Side-chain changes in a minibinder against MobA

This site on molybdopterin-guanine dinucleotide biosynthesis protein MobA, from Myxococcota, mixes aliphatic and aromatic side chains with charged ones, mostly on loops. A binder must cover the nonpolar groups while leaving the polar ones access to water or a partner. The starting design, a 65-residue minibinder, meets this surface mainly with its second helix. All structures, and all effects on binding, are computed rather than measured.

Target sequence: MLAGIFVGGKGERLGGVPKGLLRTASGETLVDRWRAIFDELGVAHVLVGEHPAYASLGIETIADHDAEGASSQLGPLGGLVALLEHANRRGALALAVACDMPFVPASLVRRLLTAPDAPIVAPRRADRWETFFARHDASAVLPVARAHVAARTRALQALFDAAGAQALPLEPGEERALDDWDRQDDVATR

Starting binder sequence: NEEIYKELKEKLEIAKEMRKILEEMAEKVKDDKELSAIVEEMLNRVEMAVMQLKMNIKEYEYENQ

Here is the predicted structure of the unmutated complex.
Amino acid sequence: MLAGIFVGGKGERLGGVPKGLLRTASGETLVDRWRAIFDELGVAHVLVGEHPAYASLGIETIADHDAEGASSQLGPLGGLVALLEHANRRGALALAVACDMPFVPASLVRRLLTAPDAPIVAPRRADRWETFFARHDASAVLPVARAHVAARTRALQALFDAAGAQALPLEPGEERALDDWDRQDDVATR
Amino acid sequence: NEEIYKELKEKLEIAKEMRKILEEMAEKVKDDKELSAIVEEMLNRVEMAVMQLKMNIKEYEYENQ
């Protein structure tokens, strides 16, 4: 199992603000909170996305775009393909999580990790996949993801449908745990 | 408590206003490399402050439903 902590944001100034360094009320950064969960669960992990501010963390980082920025036109699909290729070279399943989900407990991550085999496992809320809280079988998903890259089909919802994603059932109270910190600020986009 | 929540929301509005002013300054100085670098550094700091305040507010709401 290889986890990717997605820290990149397209369209932000100076290569984006390092959202992974925001601190929870307990004083941990968002990245360090995820690292603590993955260390508890024995899961190897990397950052997906580059920023100079992360250099002092001493964590392996994979780029979510090539050096010329060509993969930035793919949005999050580019970073996901990079994670899946890295996991596939290790013969590992991949776990994709967004750094901006501060409420997710280790118990919910464990449920995702131990769910029955499928190409993709993720929660489904209001007919939408949680695309940044998902387990991938890299060898099964890569062919579909590469076809979507070639077709310029950037939406991860379409990838999850095409790859045959299976829903992770949510227990009471878990739905709120998947809330990110940013979404409720933009009430108009609900 | 309620007073802390109100203070966080007030600070967020101030930080957003600072961001807007700095964005206007960035346009005014876009042809000056040194001043642009200074304004961009200030914008990065304000962006982090805005995001941190949003997260503090969200944590309060999460805990107090």
């Amino acid at each position: 199992m290889l986890a990717g902590i997605f820290v990149g944001g397209k369209g932000e100034r100076l290569g984006g603000v390092p959202k992974g360094l925001l601190r929870t009320a307990s004083g941990e950064t968002l990245v360090d909170r995820w690292r603590a969960i993955f260390d508890e669960l024995g899961v190897a992990h990397v950052l997906v996305g580059e920023h100079p501010a992360y250099a002092s963390l001493g964590i392996e980082t994979i780029a979510d775009h090539d050096a010329e920025g060509a993969s930035s036109q793919l949005g999050p699909l580019g970073g996901l393909v990079a994670l899946l290729e890295h996991a596939n070279r290790r013969g590992a399943l991949a776990l994709a999580v967004a750094c901006d989900m501060p409420f997710v407990p280790a118990s919910l991550v464990r449920r995702l990790l131990t769910a029955p085999d499928a190409p993709i496992v993720a929660p489904r809320r209001a007919d939408r996949w949680e695309t940044f809280f998902a387990r991938h079988d890299a060898s099964a998903v890569l062919p579909v993801a590469r076809a979507h890259v070639a077709a310029r089909t950037r939406a991860l919802q379409a990838l999850f449908d095409a790859a045959g994603a299976q829903a992770l059932p949510l227990e009471p109270g878990e739905e709120r745990a998947l809330d990110d910190w940013d979404r409720q600020d933009d009430v108009a986009t609900r | 408590n309620e007073e802390i929540y109100k203070e966080l929301k007030e600070k967020l509005e101030i930080a957003k206003e600072m961001r807007k002013i700095l964005e206007e300054m960035a346009e005014k100085v876009k042809d000056d490399k040194e001043l642009s670098a200074i304004v961009e550094e200030m914008l990065n700091r304000v962006e982090m402050a805005v995001m941190q305040l949003k997260m503090n507010i969200k944590e309060y709401e999460y805990e107090n439903q």

The first step, Y62D, replaces a binder tyrosine that lies against target Phe103, Arg176 and Ala177 and hydrogen-bonds through its backbone to Arg176. The variant shows poorer predicted binding and is set aside. No reliable pose emerges, but a short, charged aspartate plausibly covers Phe103 poorly.

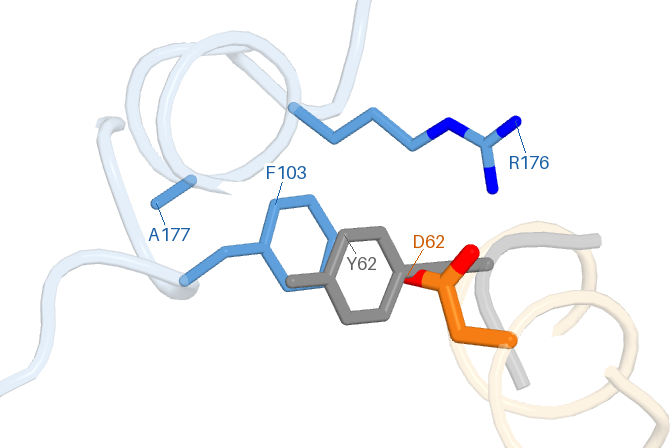
Y62D near target Phe103, Arg176 and Ala177, with the old side chain gray, the new one orange and target residues blue. In every panel, a dashed line is a polar contact in that particular model; the text goes by what most predictions agree on, which may be fewer bonds.

N44L+A49D changes Asn44, which only grazes target Arg13, and Ala49, which has no persistent target contact. In our computational screen, the pair is predicted to strengthen binding, and both changes are carried forward. Leu44 rests on target Val17, while Asp49 finds no partner. The new nonpolar contact is the likelier cause, although neither change is tested alone.

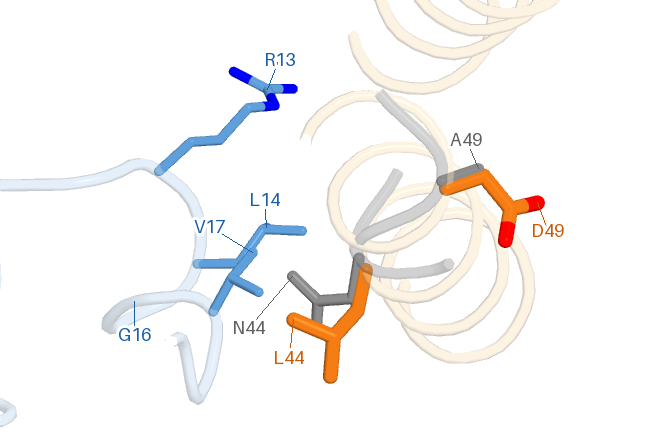
N44L+A49D with target Arg13, Leu14, Gly16 and Val17.

A26S+K58V alters Ala26, off the interface in the first helix, and Lys58, which leans on target Trp181. As a result, predicted affinity is neither gained nor lost, and the pair is dropped. Ser26 stays out of contact, while Val58 touches target Phe103 and Trp181, perhaps substituting for the hydrocarbon part of lysine.

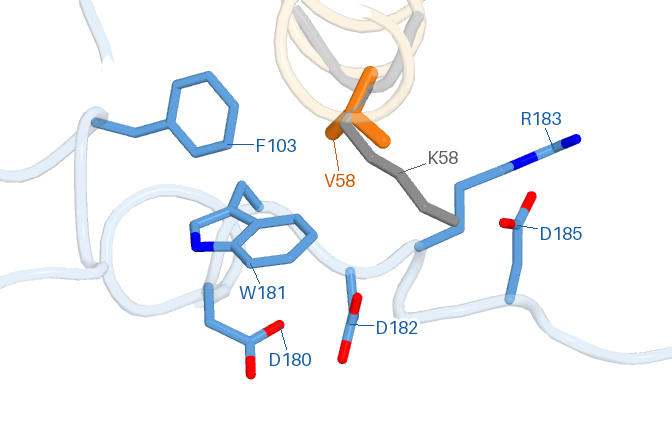
K58V near target Phe103, Trp181 and Asp182.

M55H replaces a methionine lodged among target Leu22, Arg23, Leu30 and Trp181. The variant shows poorer modelled binding than the best design so far. His55 hydrogen-bonds to the Arg23 backbone and touches target Pro102 and Trp181, but binder Met51 and Lys54 lose contact with Trp181. A rigid, polar ring seems ill suited to this largely nonpolar patch.

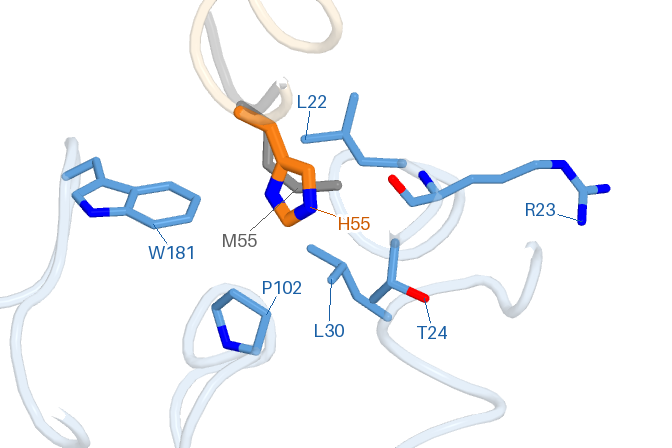
M55H among target Leu22, Arg23, Pro102 and Trp181.

Q52W+M55V changes the same methionine along with Gln52, which touches target Leu22 and hydrogen-bonds to the backbone of Arg23. The pair is predicted to weaken binding greatly, and the binder cannot be placed reliably. Tryptophan's bulk, loss of the glutamine hydrogen bond or valine's short, branched shape could each contribute.

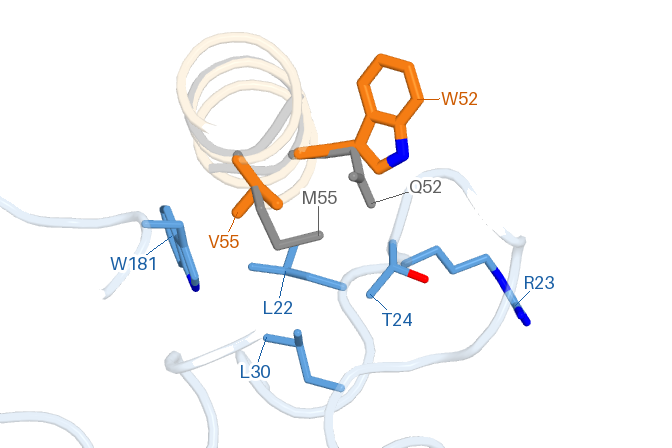
Q52W+M55V laid onto the earlier design's pose, near target Leu22, Arg23 and Trp181.

Y62Q replaces the tyrosine beside target Phe103, Arg176 and Ala177. Computed affinity is essentially unaffected, and tyrosine stays. Gln62 keeps only the Phe103 contact, while binder Met55 reaches target Pro102 and binder Met51 loses target Trp181. Comparison with Y62D suggests that the ring is dispensable if its replacement is neutral and long enough to reach Phe103.

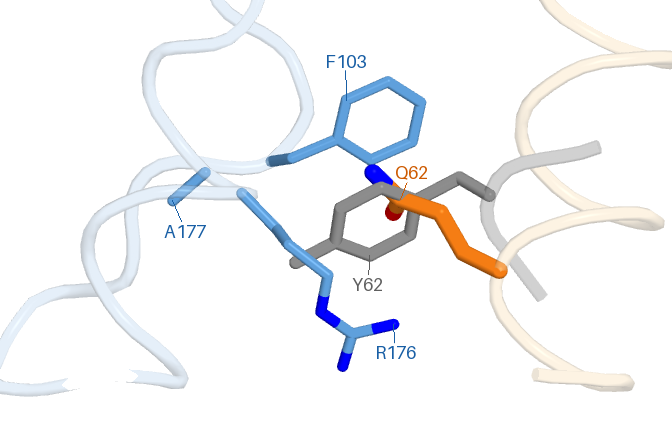
Y62Q near target Phe103, Arg176 and Ala177.

M55L exchanges the methionine that contacts target Leu22, Arg23, Leu30 and Trp181. The variant shows better predicted binding and becomes the best design so far. Leu55 settles against target Pro102 and Trp181. Leucine is nonpolar, suits a helix and has less flexibility to lose than methionine, which may outweigh its shorter reach.

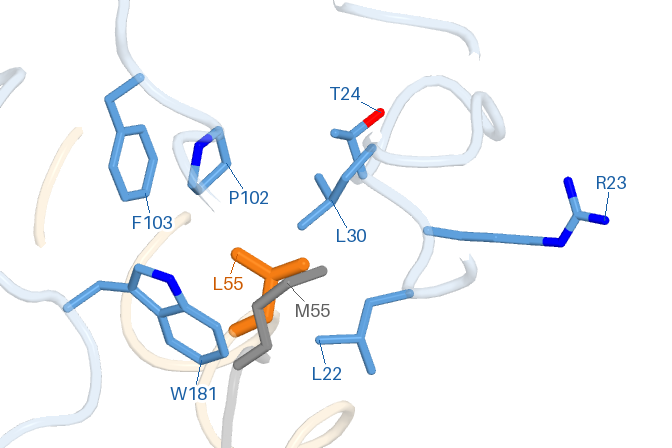
M55L among target Leu22, Leu30, Pro102 and Trp181.

E40R+E41D changes Glu40, which forms a salt bridge with target Arg13, and Glu41, which brushes target Leu14. Our screen predicts about the same binding, so neither change is kept. Neither new residue holds a target contact, and binder Leu44 loses Leu14. The salt bridge apparently contributes little, perhaps because water competes for both charges.

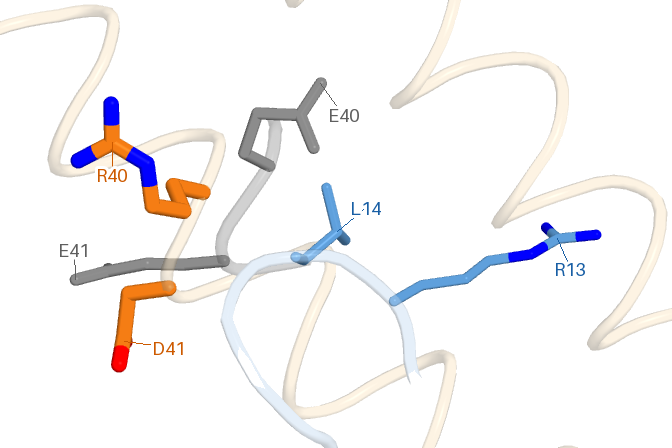
E40R+E41D near target Arg13 and Leu14.

E41V changes only the glutamate at the edge of target Leu14. Affinity is expected neither to rise nor to fall, and Glu41 remains. Val41 also merely skims Leu14, so it probably buries little nonpolar surface.

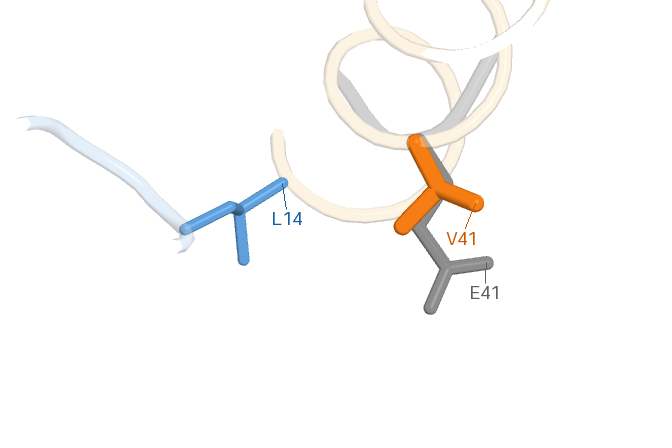
E41V beside target Leu14.

E47I+K58R replaces Glu47, which lies on target Val17, and Lys58, now against target Phe103 and Trp181. The variant shows poorer computed binding. Both positions keep those contacts and Arg58 adds a salt bridge to target Asp179, but binder Met48 loses target Leu21. That loss may matter, though the contacts do not reveal which change is responsible.

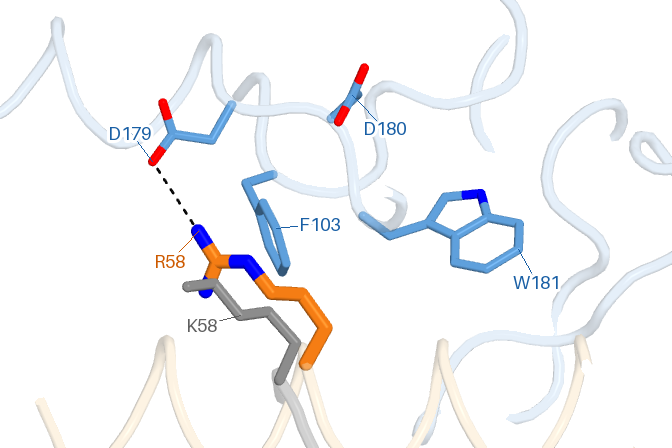
K58R near target Phe103, Asp179 and Trp181.

E40G+L55P replaces the glutamate paired with target Arg13 and the leucine on target Pro102 and Trp181. In our screen, this step is predicted to weaken binding severely, and it yields no dependable pose. Proline lacks the backbone amide hydrogen that a helix uses, and glycine adds flexibility, so either or both may disrupt the binding helix.

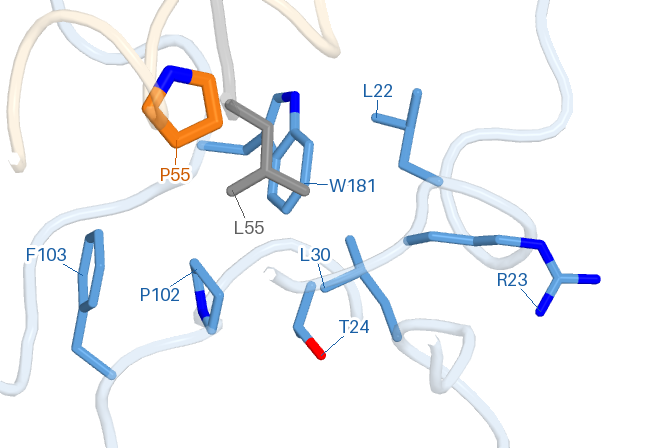
L55P among target Leu22, Pro102, Phe103 and Trp181.

E23A shortens a glutamate in the binder's first helix that has no lasting contact with MobA. As a result, modelled affinity is neither gained nor lost, and the change is not adopted. Ala23 is likewise out of contact, which probably explains the indifference.

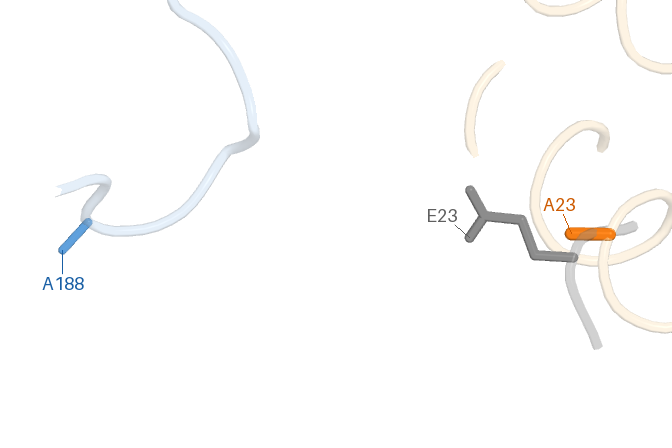
E23A with target Ala188.

L55F+Y62F changes Leu55, on target Pro102 and Trp181, and Tyr62, on target Phe103 and Arg176. The variant shows poorer predicted binding. Phe55 additionally reaches target Arg23, Thr24, Leu30 and Phe103, while Phe62 adds target Ala177 and a hydrogen bond from its own backbone to Arg176. However, the pose shifts: binder Leu44 and Glu47 leave target Val17, and Leu44 also leaves target Leu14. The larger residue at 55 may gain local contact at the expense of packing farther along the helix, although its effect is not isolated.

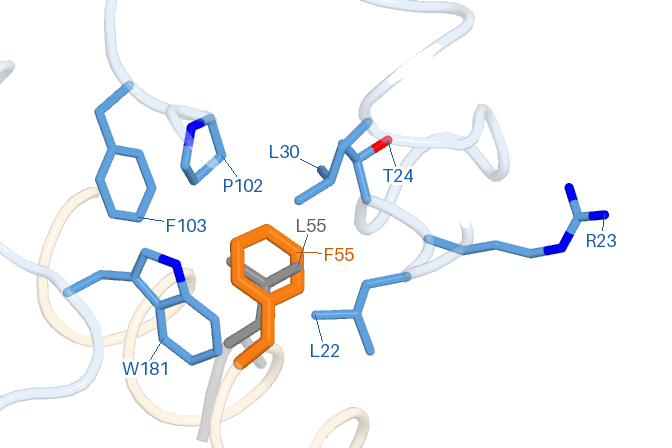
L55F among target Arg23, Thr24, Leu30, Pro102, Phe103 and Trp181.

L55I swaps the leucine on target Pro102 and Trp181 for its isomer. The change is predicted to weaken binding greatly. Ile55 touches target Leu22, Leu30 and Trp181 but not Pro102. Binder Lys54 gains a salt bridge to target Asp182, and binder Met48 loses target Leu21. Since size is unchanged, branching next to the backbone is the likely difficulty.

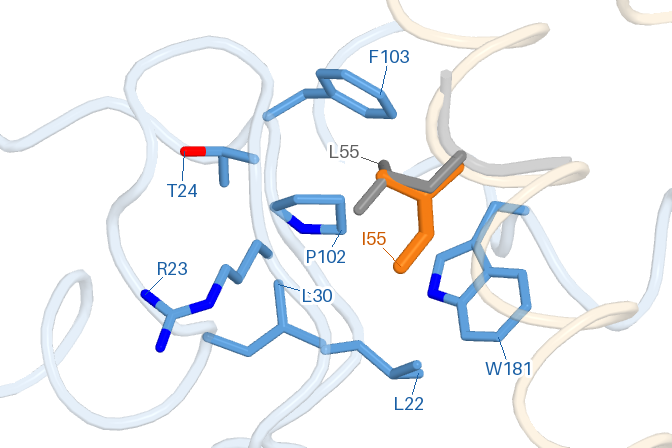
L55I among target Leu22, Leu30, Pro102 and Trp181.

M51L replaces a methionine resting on target Lys19, Leu22 and Trp181. Predicted affinity is gained, and the change joins the best design so far. Leu51 keeps those partners and adds target Val17, while binder Leu55 now reaches target Phe103. The more compact side chain may let the helix sit more snugly.

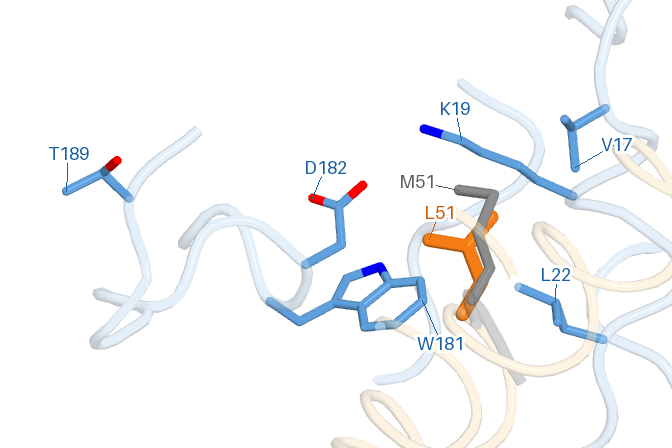
M51L among target Val17, Lys19, Leu22 and Trp181.

L55M+Y62F changes Leu55, now on target Pro102, Phe103 and Trp181, and Tyr62, which touches target Phe103 and Arg176 and hydrogen-bonds to the latter's backbone. The variant shows poorer modelled binding and is discarded. Met55 trades Phe103 for target Leu22, Arg23 and Leu30. Phe62 keeps its neighbours but bonds to Arg176 through its own backbone instead. The result agrees with the earlier preference for leucine over methionine, though the missing hydroxyl may also count.

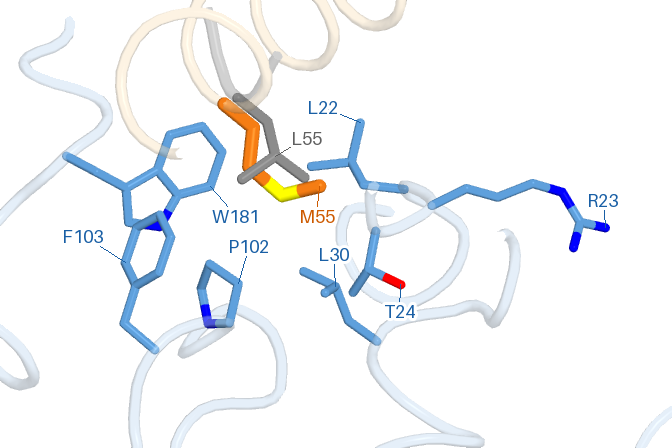
L55M among target Leu22, Arg23, Leu30, Pro102 and Trp181.

E40Q neutralizes the glutamate that pairs with target Arg13. Our screen predicts essentially unchanged binding, and Glu40 is retained. Gln40 has no persistent partner, again suggesting that this salt bridge is dispensable.

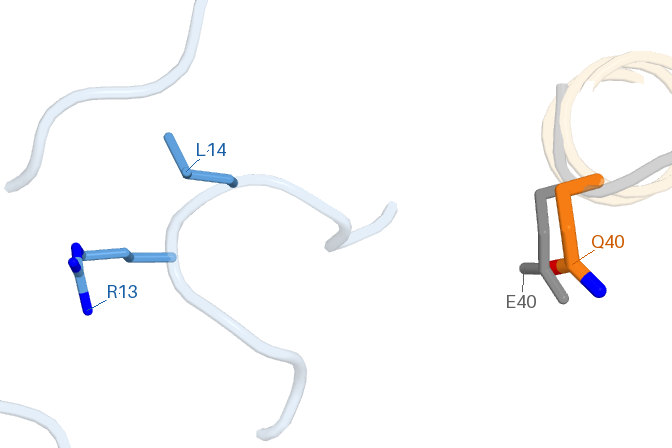
E40Q near target Arg13 and Leu14.

The best design overall carries N44L+A49D+M51L+M55L. Its interface is modelled with confidence, and it is predicted to bind far better than the starting design.

Final binder sequence: NEEIYKELKEKLEIAKEMRKILEEMAEKVKDDKELSAIVEEMLLRVEMDVLQLKLNIKEYEYENQ

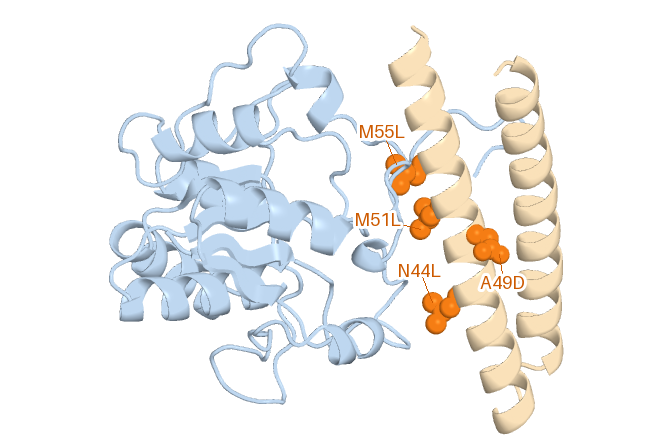
The final complex, with the target pale blue, the binder pale orange and the side chains changed by N44L+A49D+M51L+M55L as orange spheres.

The predictions favor an intact helix with a stripe of medium-sized nonpolar side chains. Binder Leu44 covers target Leu14 and Val17, binder Met48 meets target Val17, Pro18, Leu21 and Leu22, and binder Leu51 spans target Val17, Lys19, Leu22 and Trp181. Position 55 appears especially sensitive to shape, with leucine preferred against target Pro102, Phe103 and Trp181. Around this stripe, binder Gln52, Lys54, Glu59 and Tyr62 hydrogen-bond to the target backbone, although these bonds are not shown to be essential. Near the target's aromatic rings, position 58 accepts lysine or valine, and position 62 tyrosine or glutamine.

The predictions disfavor histidine or isoleucine at 55 and aspartate at 62. Valine, proline and phenylalanine at 55 also fare poorly, though each is tested only alongside another change. Nothing tried at 23, 40 or 41 helps, and extra salt bridges or broader local contact bring no predicted gain when packing elsewhere along the helix is lost.